The nanobody covers a loop-rich surface of superoxide reductase, a bacterial iron enzyme that reduces superoxide to hydrogen peroxide. The patch combines exposed backbone, prolines and acidic side chains, bordered by strands and a short helix. All structures and outcomes here are computed, so any effect on binding is a prediction that needs experimental testing.

Target sequence: MPDRRTFLKSSFAAAAAALMGTGSAEAADSSLLGSVVYTAEHPGKWTQKEGSHAPVITVEGNTVKVQTNHPMTEKHFVVRHTLVLADGVVQGSRTFNAGDPEAVSTYELPEGYTGVVIATSFCNLHDLWLTETRI

Starting nanobody: QVQLVETGGGSVQAGDSLTLSCAASERTDSFYRLGWYRQVPGKEREPVAALWAEAPGPNYADSVEGRFTISRDNAKNTMYLRMSSLKPEDTAVYYCAALRLPNPGSFKEYWGQGTQVTVSS

Structure prediction before any mutation:
Amino acid sequence: MPDRRTFLKSSFAAAAAALMGTGSAEAADSSLLGSVVYTAEHPGKWTQKEGSHAPVITVEGNTVKVQTNHPMTEKHFVVRHTLVLADGVVQGSRTFNAGDPEAVSTYELPEGYTGVVIATSFCNLHDLWLTETRI
Amino acid sequence: QVQLVETGGGSVQAGDSLTLSCAASERTDSFYRLGWYRQVPGKEREPVAALWAEAPGPNYADSVEGRFTISRDNAKNTMYLRMSSLKPEDTAVYYCAALRLPNPGSFKEYWGQGTQVTVSS
């Protein structure tokens, strides 16, 4: 049986690939993306909010930085980041305060890690966004 | 192309005030975010204060709230950090930074060279 890392990596990568190059039929087959969870490529009802809501992943050596370029106010802020690796392994998370000067979090990867890296970014008004990259 | 130059750093006593300036080579209202960061040697650079194009007011790190004020003068293309009630733990190199969002899923940051602030007890 595949372990949890293999399962999430396979499932998530397949879903992302199906949505990236598709017309209406493949969009209908992925009912959560662009309707419950959002990406820069599939903003759904949040069109034109991609730049301020989709997290940006930067990888430098063994360190991953997740940045959401969004204002942080009492009524409208980025609540939380989560970093998820292959097989659904949560590497870490950061919960923000509304007054924090920025929504940026940093994580250390397991030594020698290769594979998918998924950042999630939850806005209290504009829902859950994610970005995927592969190392 | 975008240049940021900090001035106003120096050595002061605990309880004193200083104002840092950040002169930009482009209009300060052309950036999505303007901010101040600080770095103690051997530690990660940390955010201090920020102004956002789409927010009504600034944000501050908890450690400086009530003591520091960020502001800007768009006519002079200059951002400021007024620091009052300074403490020895405010000793750091202070950097100004500006941010643009050219495309979804990306950003571009511009950084100054830094100015030293030293607070003696």

Numbering is sequential along each chain, with no antibody scheme applied. At the start, the binder's R33 and Y37 engage target E102, while its W52 lies against target N69, H70 and P71. Its N59 reaches target M72, D100 and P101, and CDR3 gathers around target N69. Each design is compared with the reference, the best sequence so far.

## Design 1: positions 101 and 105

With L to I at position 101 and G to Y at position 105, both in CDR3, the design ranks higher and becomes the reference. I101 keeps the leucine's contact with target N69 and adds G51. The glycine only grazed the target, whereas Y105 rests against its A40 and E41. The extra covered surface may help, but neither mutation can be credited alone.

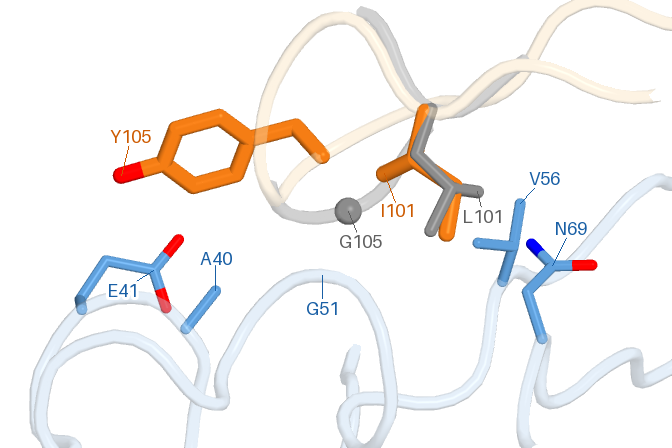
G to Y at position 105 and L to I at position 101 (old side chains gray, new ones orange), with target A40, E41, G51, V56 and N69 in blue. In every panel, a dashed line is a polar contact in that particular model; the text counts only contacts that most of the models share.

## Design 2: positions 32 and 107

Y to Q at position 32 in CDR1, together with F to H at position 107 in CDR3, ranks lower. Y32 only brushes the target in this reference, and glutamine finds no lasting contact. H107 keeps the phenylalanine's neighbors, target V56, Q67 and N69, and hydrogen-bonds to N69, while binder E109 bonds to target Q67. Perhaps these bonds cannot repay the loss of larger, less polar side chains.

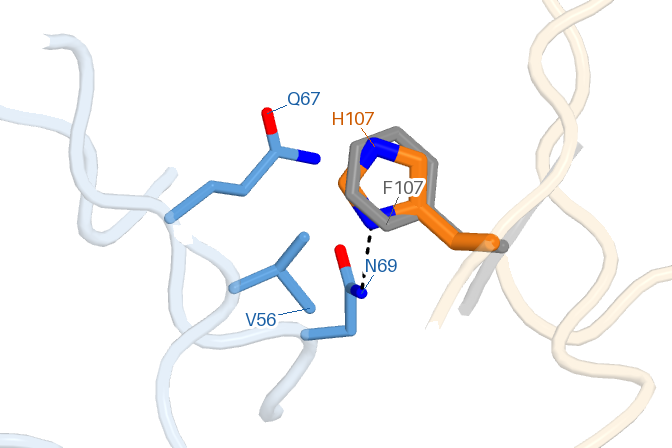
F to H at position 107, with target V56, Q67 and N69.

## Design 3: positions 32 and 107

The pairing of Y to E at position 32 and F to L at position 107 ranks far lower. No reliable binding mode emerges, so the new contacts are unknown. Leucine lacks the flat ring that lay against target V56, Q67 and N69, and glutamate brings negative charge toward an acidic surface. Either could matter.

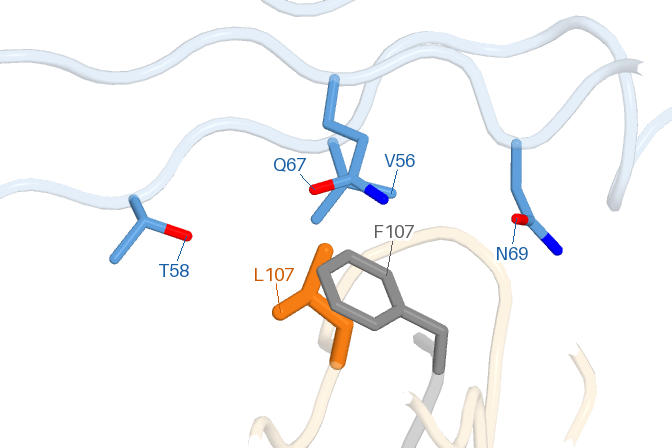
F to L at position 107, with target V56, T58, Q67 and N69.

## Design 4: position 33

Changing R to L at position 33 in CDR1 drops the design far down the ranking. The arginine forms a salt bridge with target E102, which leucine cannot do, and the variant has no dependable placement. As the only mutation, it suggests that this charge pair helps anchor the complex.

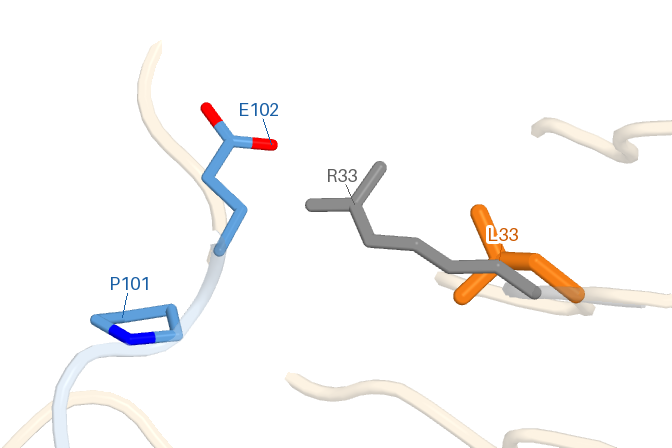
R to L at position 33, with target P101 and E102.

## Design 5: positions 33 and 101

R to I at position 33 plus I to R at position 101 ranks far lower, with the complex left uncertain. Isoleucine cannot pair with target E102, which may be explanation enough. The effect of putting arginine where I101 touched target G51 and N69 cannot be separated out.

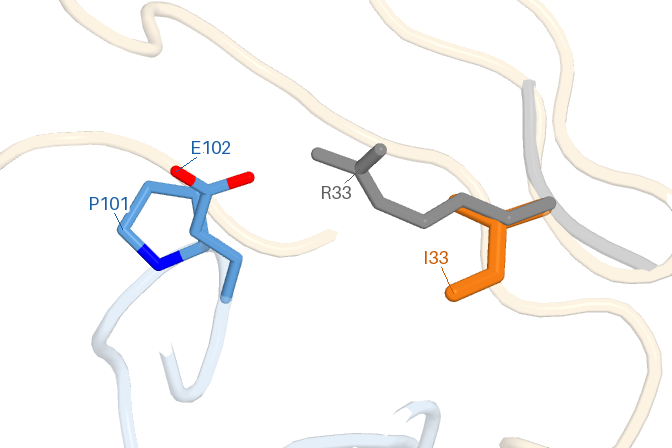
R to I at position 33, overlaid on the reference pose, with target P101 and E102.

## Design 6: position 101

I to S at position 101 ranks higher and is carried forward. Serine gives up the contacts with target G51 and N69, so bulk here appears dispensable. Elsewhere, binder Y32 bonds to the backbone of target N69 and binder A50 meets target P101, while binder A55 and N59 lose some packing. A smaller residue may let the loops settle differently, though these mixed shifts offer no clear cause.

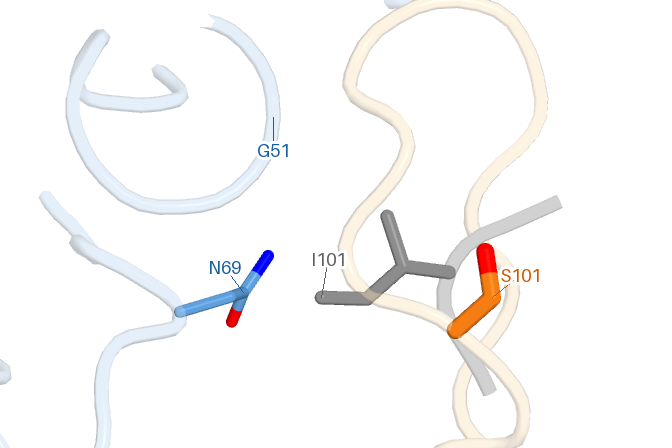
I to S at position 101, with target G51 and N69.

## Design 7: positions 100 and 101

Combining R to E at position 100 with S to A at position 101 gives a higher-ranking design and a new reference. Neither CDR3 position holds a stable target contact before or after. Binder N59, however, gains hydrogen bonds to the backbone of target A98 and G99, while binder E109 loses its bond to target Q67. The benefit is presumably indirect and could come from either mutation.

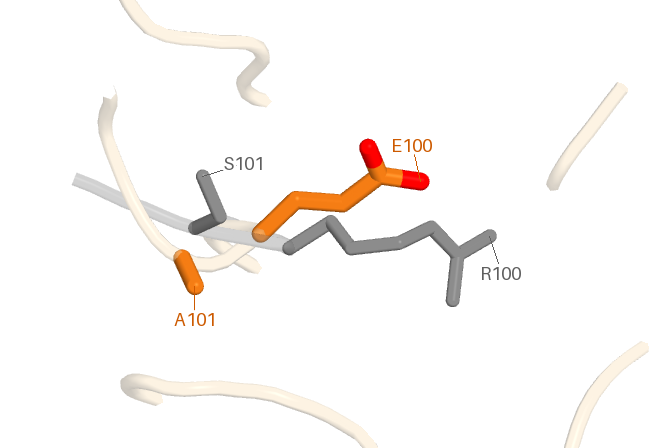
R to E at position 100 and S to A at position 101, with no target residue close enough to draw.

## Design 8: positions 33 and 55

This design carries R to K at position 33 and A to V at position 55 in CDR2, and it ranks far lower. Lysine keeps the salt bridge to target E102, and valine touches target P71 and T73, where alanine only skimmed T73. Yet binder W52 loses its packing on target E102 and its bond to the backbone of target P101. Either the shorter cation or the bulkier valine may unsettle the tryptophan.

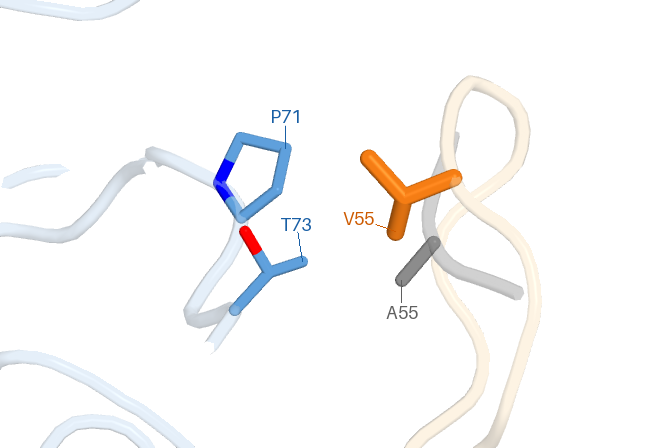
A to V at position 55, with target P71 and T73.

## Design 9: positions 32 and 104

The ranking falls steeply with Y to K at position 32 and P to L at position 104 in CDR3. Lysine still touches target N69 but loses the tyrosine's bond to its backbone. L104 meets target Q48 instead of E50, and binder P102 leaves target G51 and N69. Removing a proline may loosen CDR3, although the lost aromatic ring could matter too.

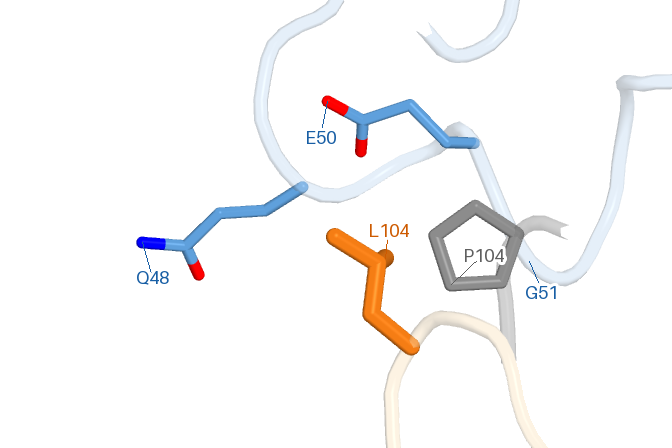
P to L at position 104, with the old binder overlaid on the new pose, and target Q48, E50 and G51.

## Design 10: positions 99 and 105

L to K at position 99 and Y to N at position 105, both in CDR3, rank far below the reference. Leucine rested on target N69 and tyrosine on target A40, whereas the variant cannot be placed with confidence. Burying a charge near N69 could be costly, as could shrinking the tyrosine.

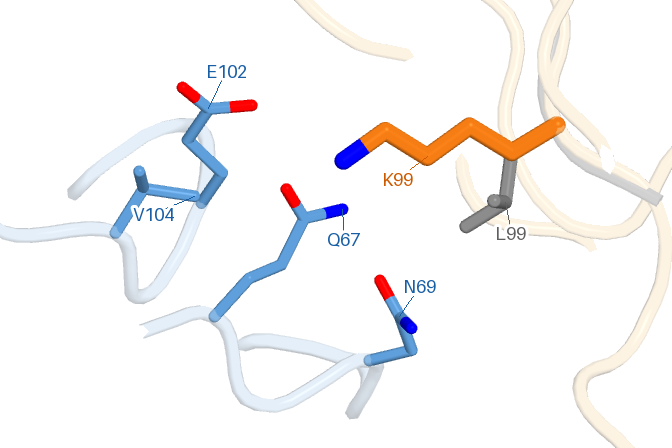
L to K at position 99, overlaid on the reference pose, with target Q67, N69, E102 and V104.

## Design 11: position 102

P to D at position 102 in CDR3 leaves the ranking about level, and the reference stays. Aspartate drops the proline's contacts with target G51 and N69. Meanwhile, binder P104 gains a backbone hydrogen bond with target G51, and binder Y32 moves from target N69 to P71. These exchanges may roughly cancel.

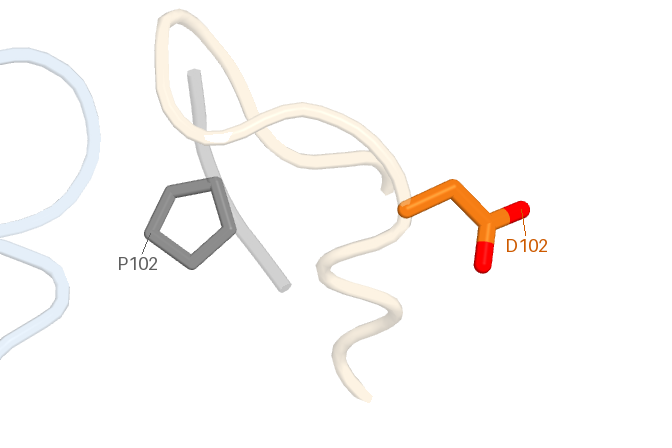
P to D at position 102, with the old binder overlaid on the new pose and no target residue close enough to draw.

## Design 12: position 59

N to Q at position 59 in CDR2 ranks far lower. Asparagine bonds to the backbone of target M72, A98, G99 and D100, but glutamine keeps only the M72 bond. Binder Y37, A50 and W52 also lose packing around target P101 and E102. The amide is the same, so the extra methylene probably pushes it out of register with the target loop.

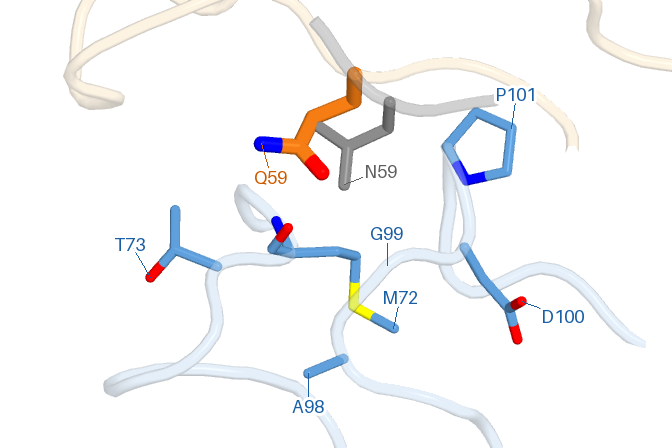
N to Q at position 59, with target M72, T73 and A98 through P101.

## Design 13: positions 105 and 107

With Y to R at position 105 and F to M at position 107, the design lands much lower. Arginine trades packing on target A40 for a salt bridge with target E41, and methionine retains the contacts with target V56, Q67 and N69. Contacts alone explain this poorly, but two flexible chains may fit less snugly than two rings.

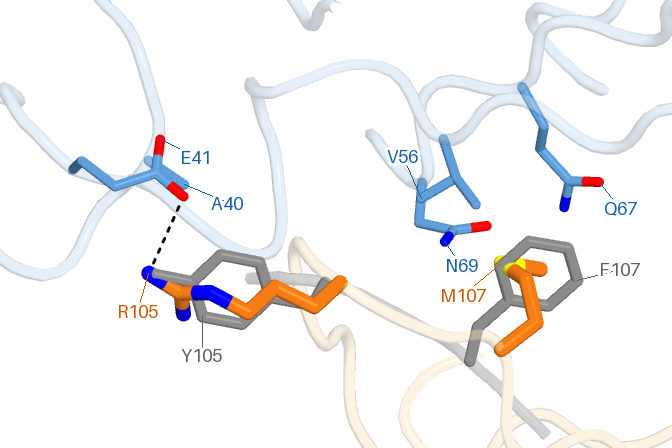
F to M at position 107 and Y to R at position 105, with target A40, E41, V56, Q67 and N69.

## Design 14: position 52

W to Y at position 52 in CDR2 ranks far lower, and no trustworthy pose results. Tryptophan spans target N69, H70, P71 and E102 while hydrogen-bonding to the backbone of target P101. Tyrosine's smaller ring and differently placed donor probably cannot do both jobs.

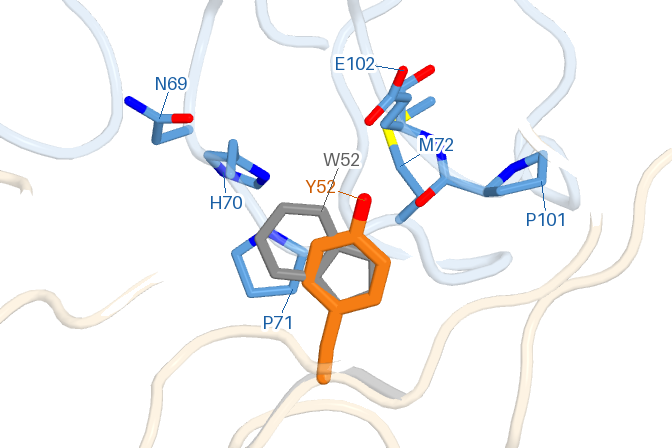
W to Y at position 52, overlaid on the reference pose, with target N69 through M72, P101 and E102.

## Design 15: positions 53 and 108

A to K at position 53 in CDR2, paired with K to F at position 108 in CDR3, ranks far lower. Neither position touches the target consistently, before or after. Still, binder W52 loses contact with target E102, and binder N59 loses its bonds to target A98 and D100. A long side chain next to W52 might distort CDR2, but the phenylalanine is not ruled out.

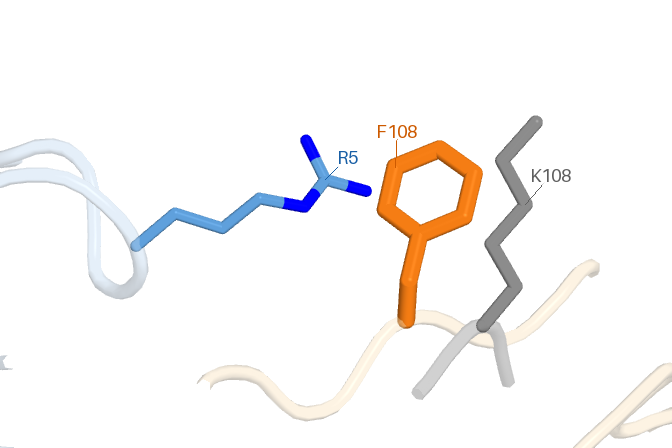
K to F at position 108, with target R5.

## Design 16: position 52

After W to I at position 52, the design ranks far lower and its placement is uncertain. Isoleucine offers neither a broad face for target N69 through P71 nor a donor for the backbone of target P101. Taken with the tyrosine result, this suggests that neither hydrophobicity nor aromaticity alone replaces the indole.

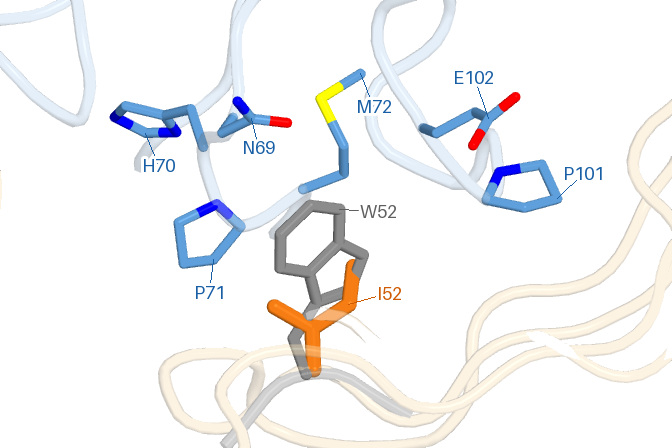
W to I at position 52, overlaid on the reference pose, with target N69 through M72, P101 and E102.

## Design 17: position 108

K to T at position 108 ranks higher and becomes the reference. Neither residue makes a persistent target contact. Binder P104 gains packing on target Q48 and a backbone bond with target G51, binder Y32 shifts from target N69 to P71, and binder N59 loses its bond to target A98. The same shifts accompany design 11 without benefit, so they do not explain the improvement.

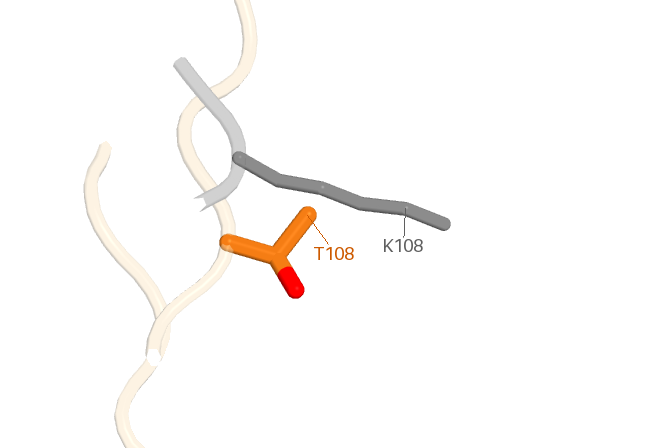
K to T at position 108, with no target residue close enough to draw.

## What the predictions favor

Design 17 is the best overall, ranking far above the start with a confidently predicted interface. It carries E100, A101, Y105 and T108, all in CDR3.

Final nanobody: QVQLVETGGGSVQAGDSLTLSCAASERTDSFYRLGWYRQVPGKEREPVAALWAEAPGPNYADSVEGRFTISRDNAKNTMYLRMSSLKPEDTAVYYCAALEAPNPYSFTEYWGQGTQVTVSS

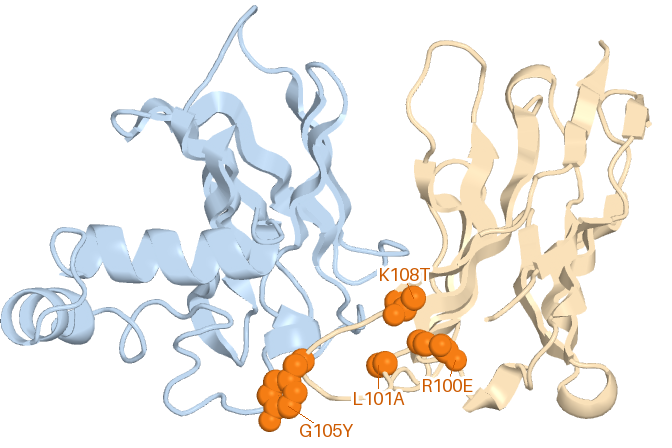
The final complex, with the target pale blue, the binder pale orange and side chains that differ from the start as orange spheres.

The predictions favor keeping three binder residues in particular: R33 to pair with target E102, W52 to bridge target N69 through P71 and P101, and the short amide of N59 to bond to the target's loop backbone. Single substitutions at each rank far lower. Framework Y37 and P47 also contact target E102, though neither is varied.

Around that core, the favored design places L99 and F107 against target N69, Y32 against target P71, and P104 and Y105 by target Q48 through G51. Evidence for these rings and nonpolar side chains is weaker, since it comes from paired mutations. Binder positions 100, 101 and 108 need no direct contact, and small residues do well at the last two.

Avoid removing the charge at binder position 33, shrinking position 52 or lengthening position 59. Be wary, too, of trading an aromatic ring for an extra hydrogen bond or salt bridge, since the designs that do so here rank lower.